Side-chain changes in a minibinder directed at a phospholipase D-like domain

The starting design was a helical minibinder of 93 residues that had no well-defined position on its target, a phospholipase D-like domain-containing protein from Bacteroidota. All structures and effects on binding described here were computed, and none was measured.

Target sequence: MAKFLNTTGVSYHLEELIKNTKDKLILISPYLQFTDRIKEHLTNLNIQKKDIRIVYRENKLHFEENNWLESQIGIRTSLCKNLHAKCYINENEAIITSMNLYEFSQQNNNEMGVYISKAL

Starting binder sequence: GPYDFIYELASMTEDEIEEMDDEQLEEWKEKLMKFMNELIEQFKKEGEPAGVIAENEEAVEEVKDLSLDDFRKVLIDLRYGFYYALKYLKENQ

The two are predicted to dock like this:
Amino acid sequence: MAKFLNTTGVSYHLEELIKNTKDKLILISPYLQFTDRIKEHLTNLNIQKKDIRIVYRENKLHFEENNWLESQIGIRTSLCKNLHAKCYINENEAIITSMNLYEFSQQNNNEMGVYISKAL
Amino acid sequence: GPYDFIYELASMTEDEIEEMDDEQLEEWKEKLMKFMNELIEQFKKEGEPAGVIAENEEAVEEVKDLSLDDFRKVLIDLRYGFYYALKYLKENQ
Repeated sequence: MAKFLNTTGVSYHLEELIKNTKDKLILISPYLQFTDRIKEHLTNLNIQKKDIRIVYRENKLHFEENNWLESQIGIRTSLCKNLHAKCYINENEAIITSMNLYEFSQQNNNEMGVYISKAL
Repeated sequence: GPYDFIYELASMTEDEIEEMDDEQLEEWKEKLMKFMNELIEQFKKEGEPAGVIAENEEAVEEVKDLSLDDFRKVLIDLRYGFYYALKYLKENQ
């Protein structure tokens, strides 16, 4: 099944995707900035020994995020040179988002997304 | 169907998208808008709330109004997302 998402839909489905991960979670984003809620969800998955992989663009990690991520033993990270897109994947579903359509919009949070799940 | 667009875009390289001329970008903009409208029609058939439908129809207008340079950036972002999503979901089948 495929589903198109606006900004509000992307935010809601992302948190649900992370929370509902059974075995594997892959986060792909050029720039990583985690809310405390997302950090809590990732920490819980890591304690449960789920396979968490994070792919980001060279040296785009903020200092505080880098320190937190290094403290999370077991979370695997990789660099992707020309990474431009955000993609969040677990074993059953994926959310693909674009960069902001208008970088200079009032809130800088205008995103579009596609939700993909395994066929029923 | 809608998966054809996803597969077609994921099979392109970033270099191929960078090299698109204006005519090719317009063609791909029309392809993306068609894909989005097909999904909106599916939402209507599934009984999604009118507010959800309206938000998605607004997103189609946002794509329509993009400059070709901004659309190229959107297309590259979607290409990487579809490529990784298909690769990972395929590996878990």

Each trial applied one or more mutations to the binder and was compared with the reference, the best design up to that point.

The first trial introduced Tyr80→Trp, and the call for predicted binding was flat. This enlarged an aromatic side chain in the binder's fifth helix, but the design remained without a definite placement, so no contacts could be assigned to either ring.

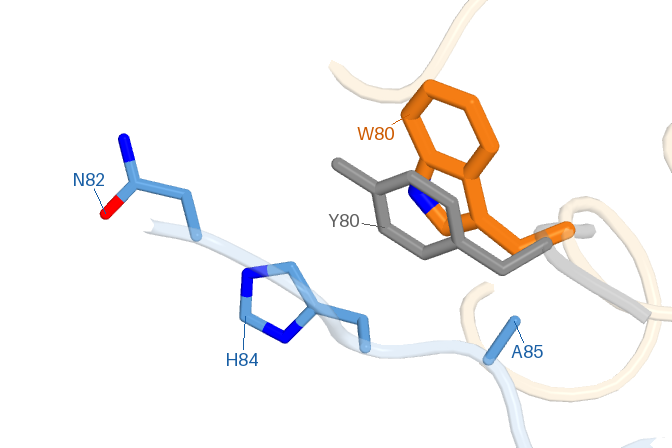
Tyr80→Trp with target Asn82, His84 and Ala85; in the close-ups, old side chains are gray, new ones orange and target residues blue. The close-ups each come from a single predicted structure, whose polar contacts are dashed; only those that persist from model to model count as bonds in the text.

After Tyr3→Val, Gln42→Leu, Ala59→Leu and Asp77→Asn, the predicted affinity was lower. The mutations lay in the first, third, fourth and fifth helices, respectively. Neither design docked reliably, leaving no contacts to explain the decline.

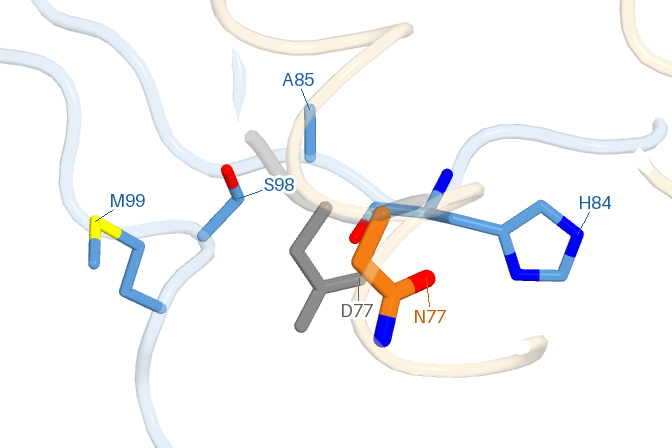
Asp77→Asn with target His84, Ala85, Ser98 and Met99.

When Met36→Phe was introduced into the reference, modelled binding held steady. Replacing a flexible hydrophobic side chain with a rigid ring in the third helix did not settle the binder on the target.

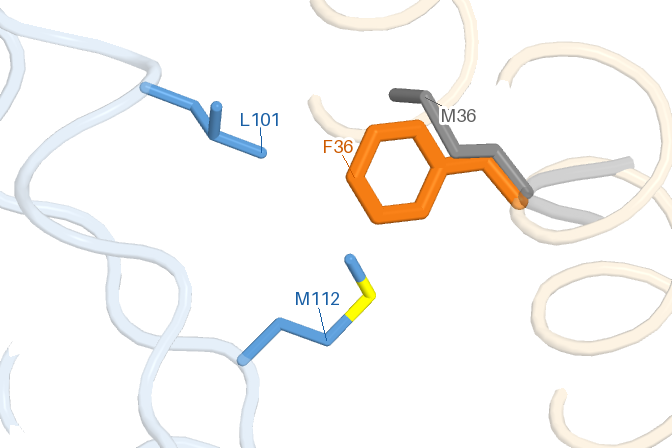
Met36→Phe with target Leu101 and Met112, the old binder laid onto the new pose.

Predicted affinity improved with Met36→Tyr, Asn56→Leu, Ala59→Met and Tyr84→Val, and the binder now took up a defined pose. Its Tyr36, along with Leu56 and Met59 in the fourth helix, gathered around Met112 on a target strand, and Met59 also reached target Asn100. Val84, in the fifth helix, only grazed target Ile28 and Ile89. Burying the methionine among largely nonpolar side chains plausibly anchored the binder, although no mutation could be credited individually. All four were carried into the new reference.

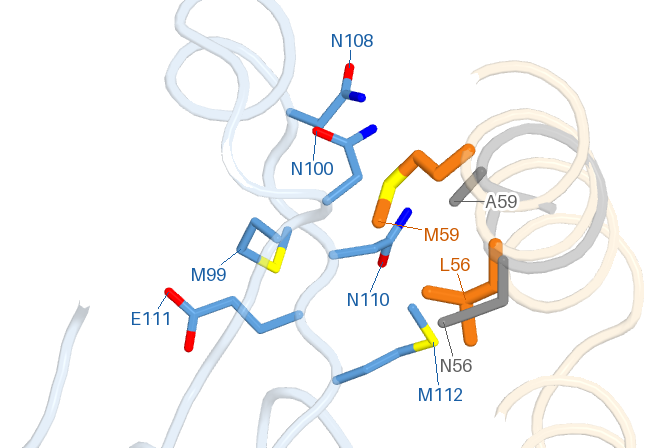
Ala59→Met and Asn56→Leu with target Asn100, Asn110 and Met112, the old binder laid onto the new pose.

For Tyr88→Trp, the computed call was no change in binding. The tyrosine, late in the fifth helix, had rested on target Lys24, Ile26, Ile89 and Asn90. Tryptophan covered the same lysine and isoleucines and made a hydrogen bond to the backbone of Asn90. Either ring apparently served this largely nonpolar patch, and the reference kept tyrosine.

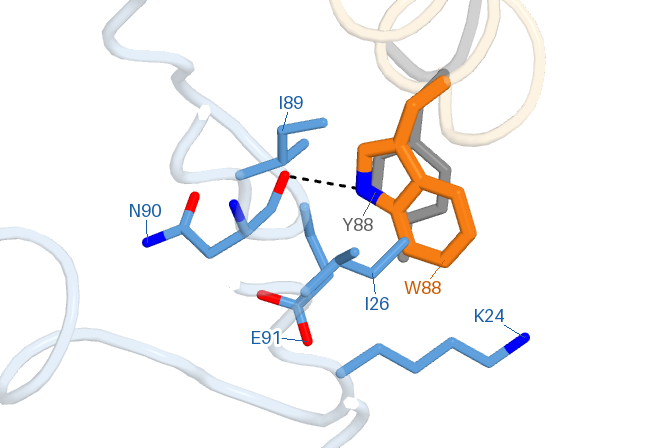
Tyr88→Trp with target Lys24, Ile26, Ile89 and Asn90.

After Tyr36→Val, the affinity was predicted to be lower. The binder's tyrosine had lain against target Met112, and with valine the complex lost its defined arrangement. A short, branched side chain probably could not fill the same space, suggesting that the bulk of the tyrosine supported this pose.

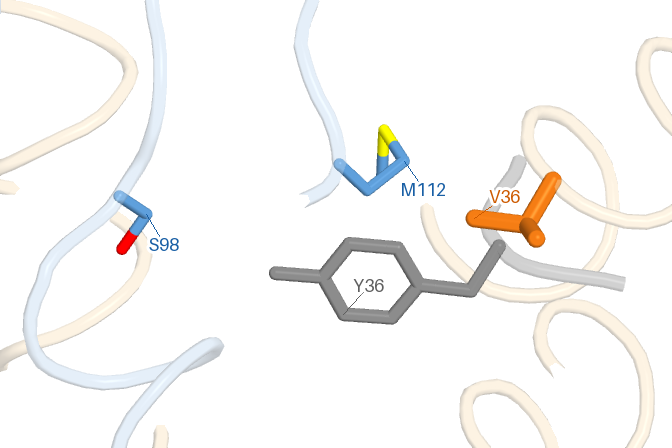
Tyr36→Val with target Ser98 and Met112.

When Tyr7→Trp, Phe35→Val, Phe82→Leu and Tyr88→Phe were introduced, predicted binding declined and the placement became uncertain. In the reference, binder Tyr7 had merely brushed target Ala2, whereas Phe35 had met target Phe4, Phe82 had met target Ile96, and Tyr88 had covered the patch around target Ile26. Shrinking the two phenylalanines may have loosened the hydrophobic packing, but their effects could not be separated from the others.

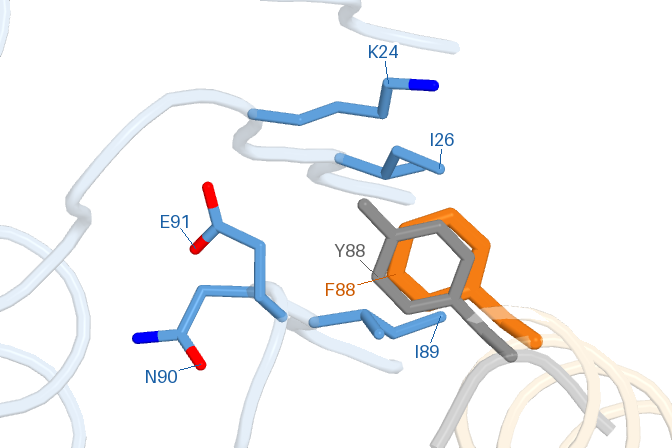
Tyr88→Phe with target Lys24, Ile26, Ile89 and Asn90.

Modelled affinity was reduced by Glu48→His, Glu55→Ser, Leu56→Tyr and Gly81→Ile, which left no dependable pose. Binder Glu48, in a loop, and Glu55, in the fourth helix, had formed hydrogen bonds to target Asn6 and Asn110, respectively. Binder Leu56 had touched target Met112, and Gly81 had made glancing contact with target Cys87 and Ile96. Both lost polar partners and crowding at the enlarged positions were possible causes.

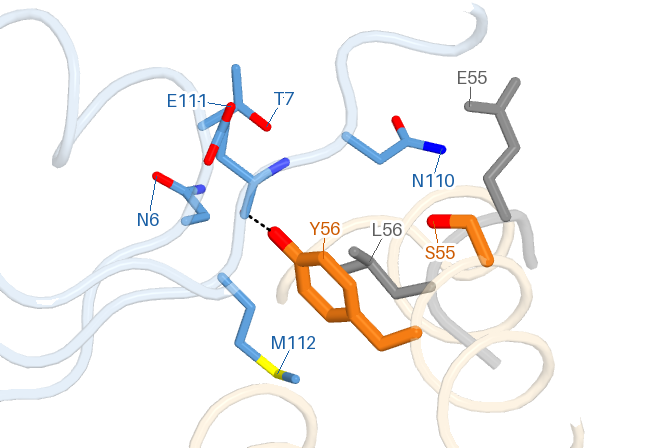
Leu56→Tyr and Glu55→Ser with target Asn6, Asn110 and Met112.

The call for Phe35→Met with Ala85→Tyr was that predicted binding fell sharply. Binder Phe35 had been in contact with target Phe4, and Ala85, in the fifth helix, with target Ile96; the variant could not be placed with confidence. An alanine that touches the target implies a close approach, so tyrosine may not have fitted, although losing the ring at position 35 could also have contributed.

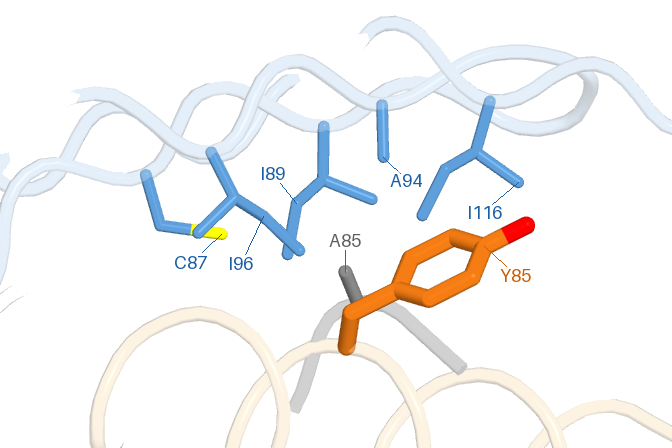
Ala85→Tyr with target Cys87, Ile89, Ala94 and Ile96.

After Asp77→Ile and Tyr88→Arg, the expected affinity was much lower, and the docking was no longer clear. Binder Asp77 had sat against target His84, where isoleucine could offer no polar group. Arginine brought a positive charge to a position that had faced target Lys24, Ile26 and Ile89. Either mismatch might have accounted for the loss.

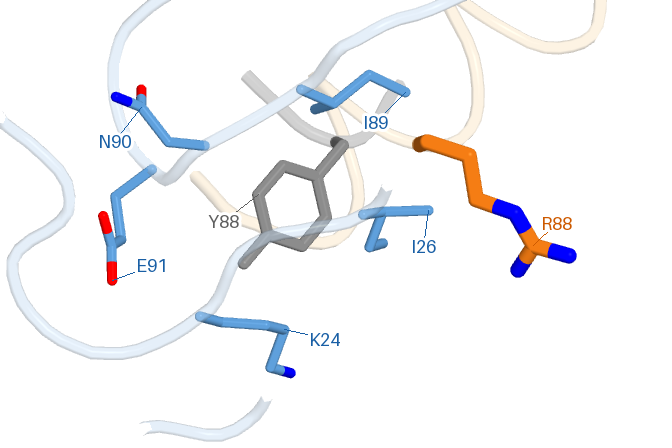
Tyr88→Arg with target Lys24, Ile26, Ile89 and Asn90.

When Leu66→Ile, Leu86→Val, Leu89→Tyr and Asn92→Tyr were introduced, computed binding declined and the pose became unreliable. Binder Leu66, in a loop, had made no consistent contact. Leu86 and Leu89, around the end of the fifth helix, had both touched target Ile116, while the backbone of binder Asn92 had formed a hydrogen bond with target Lys118. Reshaping the leucines beside Ile116 may have disturbed their fit, though neither was isolated here.

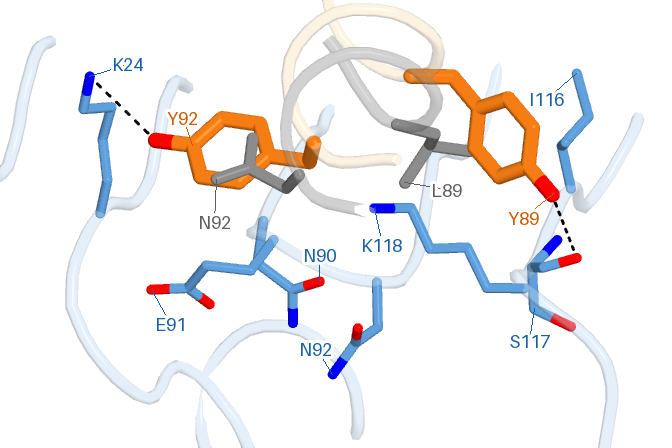
Leu89→Tyr and Asn92→Tyr with target Glu91, Asn92, Ile116 and Lys118.

Predicted affinity after Glu48→His and Glu55→Thr was reduced, again without a settled pose. The pair removed the glutamates that had bonded to target Asn6 and Asn110, this time leaving binder positions 56 and 81 alone. That strengthened the inference that at least one glutamate mattered, perhaps because its long side chain could accept a hydrogen bond from an asparagine amide.

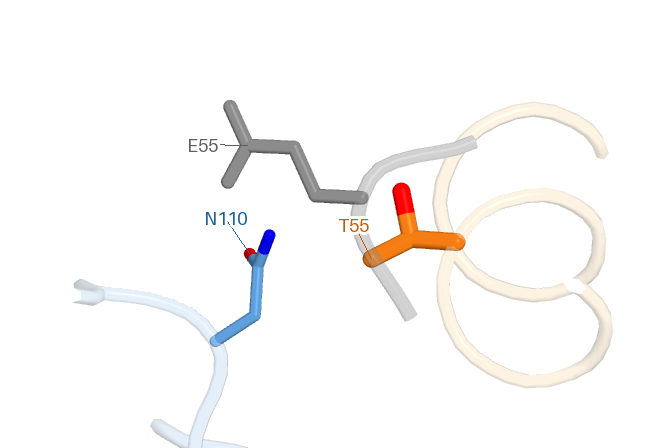
Glu55→Thr with target Asn110.

For Leu89→Asn, the call was that modelled binding went down. From the loop after the binder's fifth helix, the leucine had nestled against target Asn92, Glu93 and Ile116, and the variant had no clear placement. Since asparagine is similar in size but polar, this single mutation suggested that the position needed a nonpolar surface.

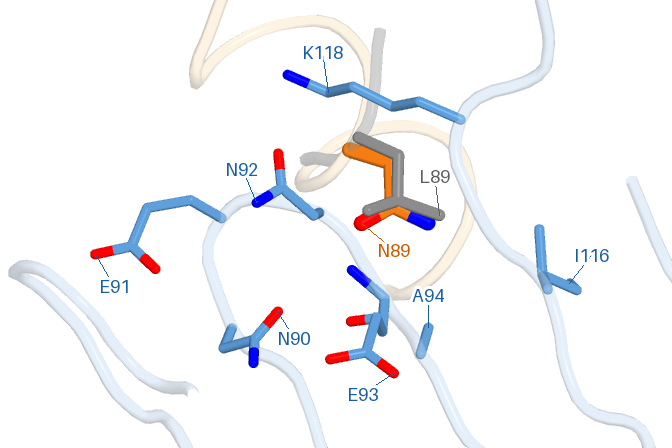
Leu89→Asn with target Asn92, Glu93, Ile116 and Lys118.

After Asp70→Asn and Tyr80→Phe, both in the fifth helix, the predicted affinity was much higher. Asp70 had lacked a regular partner, whereas Asn70 lay against target Phe104. Phe80 kept the tyrosine's contact with target Ile28 and added target Ala85. Removing a charge and a hydroxyl may have made these positions easier to bury against nonpolar side chains.

The pose also shifted. Binder Tyr3 left target Ala2, Lys3 and Phe4 to settle against target Met1, forming hydrogen bonds to the backbones of Met1 and Ser117. The gain could not be divided between the mutations and this rearrangement, and both mutations entered the reference.

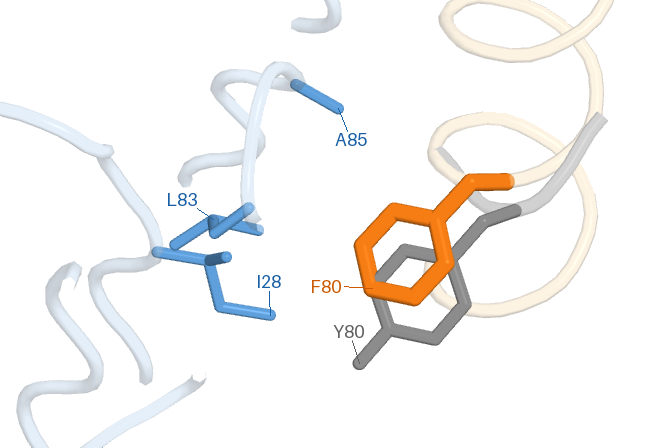
Tyr80→Phe with target Ile28, Leu83 and Ala85.

When Ile40→Met, Glu55→Thr, Glu62→Leu and Lys73→Tyr were introduced, predicted binding declined steeply and the defined pose was lost. In the shifted reference, binder Ile40 had contacted target Phe4, and Lys73 had lain along target Asn100 and Phe104. Binder Glu55 and Glu62 had made hydrogen bonds to target Asn6 and Ser105, respectively. Threonine was probably too short to substitute and leucine cannot form side-chain hydrogen bonds, but the packing changes may have mattered too.

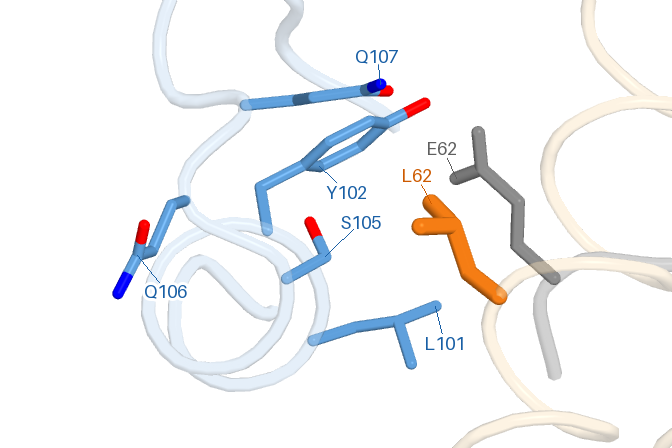
Glu62→Leu with target Leu101, Tyr102, Ser105 and Gln107.

Computed affinity improved after Phe43→Gln, in the third helix. The phenylalanine had leaned on target Lys3 and Phe4; glutamine preserved both contacts and added a hydrogen bond to the Phe4 backbone. Its amide likely satisfied a polar group on the strand that a phenyl ring could only cover. Elsewhere, binder Leu56 gained target Leu5, while Val60 lost target Phe4 and Tyr36 lost target Met112, so that last contact was evidently dispensable in this pose. Gln43 was retained in the reference.

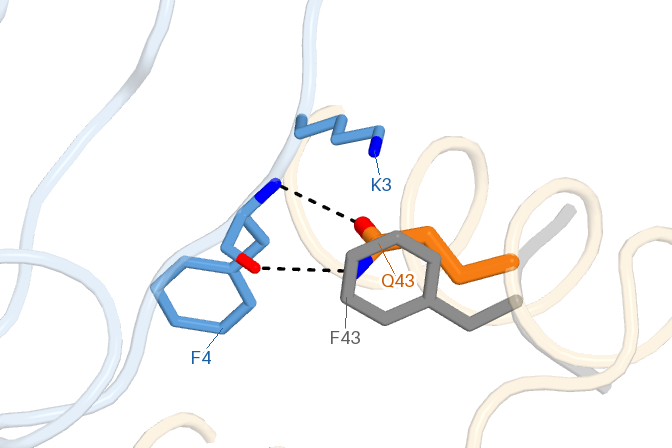
Phe43→Gln with target Lys3 and Phe4.

The call for Phe35→Trp, Gln43→Leu, Glu62→Tyr and Asn92→Thr was a large drop in predicted binding. Binder Trp35 still touched target Val114, as the phenylalanine had. Leu43 stayed against target Lys3 and Phe4 but could not bond to the backbone. Tyr62 exchanged hydrogen bonds to target Ser105 and Asn110 for one to the backbone of target Leu101, and packed against Leu101 and Tyr102. Thr92 gained hydrogen bonds with target Glu91 and Lys118, where the asparagine had only skimmed the lysine. The new contacts apparently failed to compensate for the lost bonds and for lost packing elsewhere, including that of binder Leu39 on target Lys3.

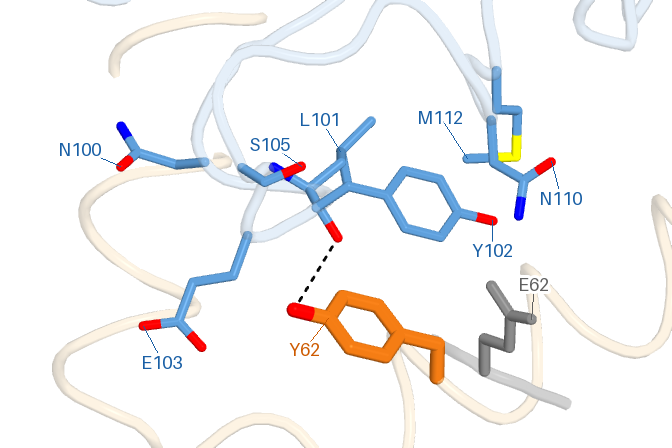
Glu62→Tyr with target Leu101, Tyr102, Ser105 and Asn110.

After Gln43→Arg and Ala85→Asn, the modelled affinity was lower. Binder Arg43 kept the hydrogen bond to the target's Phe4 backbone, but no longer packed against that residue and brought its positive charge close to target Lys3. Binder Asn85 touched target Ala94 in place of Ile96, and the bond between binder Glu62 and target Ser105 also disappeared. Charge repulsion and a polar group in a hydrophobic spot were both credible explanations.

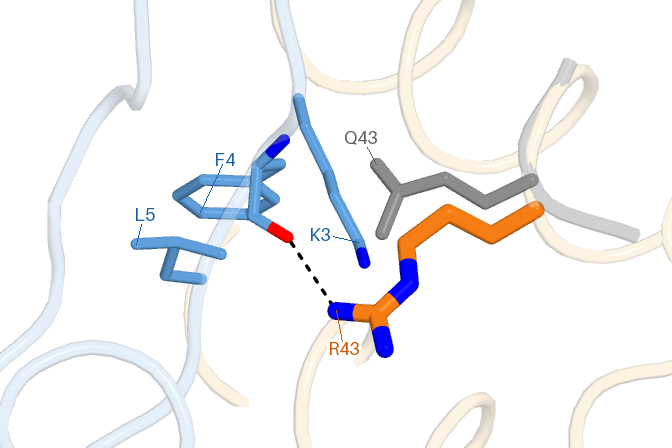
Gln43→Arg with target Lys3, Phe4 and Leu5.

The best design overall was therefore the reference established by Phe43→Gln, which also carried Met36→Tyr, Asn56→Leu, Ala59→Met, Asp70→Asn, Tyr80→Phe and Tyr84→Val. It was predicted to bind far better than the starting design and had a confidently modelled interface.

Final binder sequence: GPYDFIYELASMTEDEIEEMDDEQLEEWKEKLMKFYNELIEQQKKEGEPAGVIAELEEMVEEVKDLSLDNFRKVLIDLRFGFYVALKYLKENQ

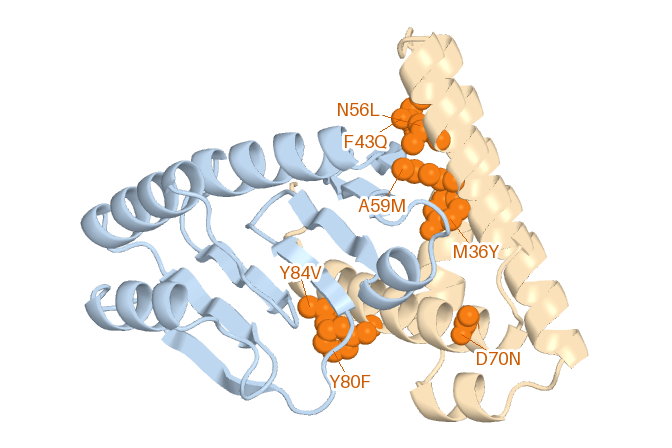
The final complex, with the target pale blue, the binder pale orange and side chains that differ from the start shown as orange spheres.

Taken together, the predictions favored broad hydrophobic coverage of the target's strands. Binder Tyr36, Leu39, Ile40 and Leu56 surrounded target Phe4, Met59 and Val63 covered target Met112, and Phe35 and Phe82 met target Val114. Further along, they favored a nonpolar Phe80 against target Ala85, small residues at binder positions 84 and 85 against target Ile89 and Ile96, a large aromatic at position 88 over target Ile26, and leucine at position 89.

Around this core, the predictions favored polar side chains with specific partners: binder Tyr3 with the backbones of target Met1 and Ser117, Gln43 with the backbone of target Phe4, Glu55 with target Asn6, Glu62 with target Ser105 and Asn110, and Asp77 with target Ser98 and Asn100. A neutral Asn70 was part of the preferred arrangement against target Phe104.

Single mutations argued against a short side chain at binder position 36 and a polar one at 89. More tentatively, since the evidence came from combined mutations, the predictions disfavored positive charge facing target Lys3 or Lys24, bulky or polar residues at binder position 85, and replacement of the hydrogen-bonding glutamates with short or hydrophobic side chains.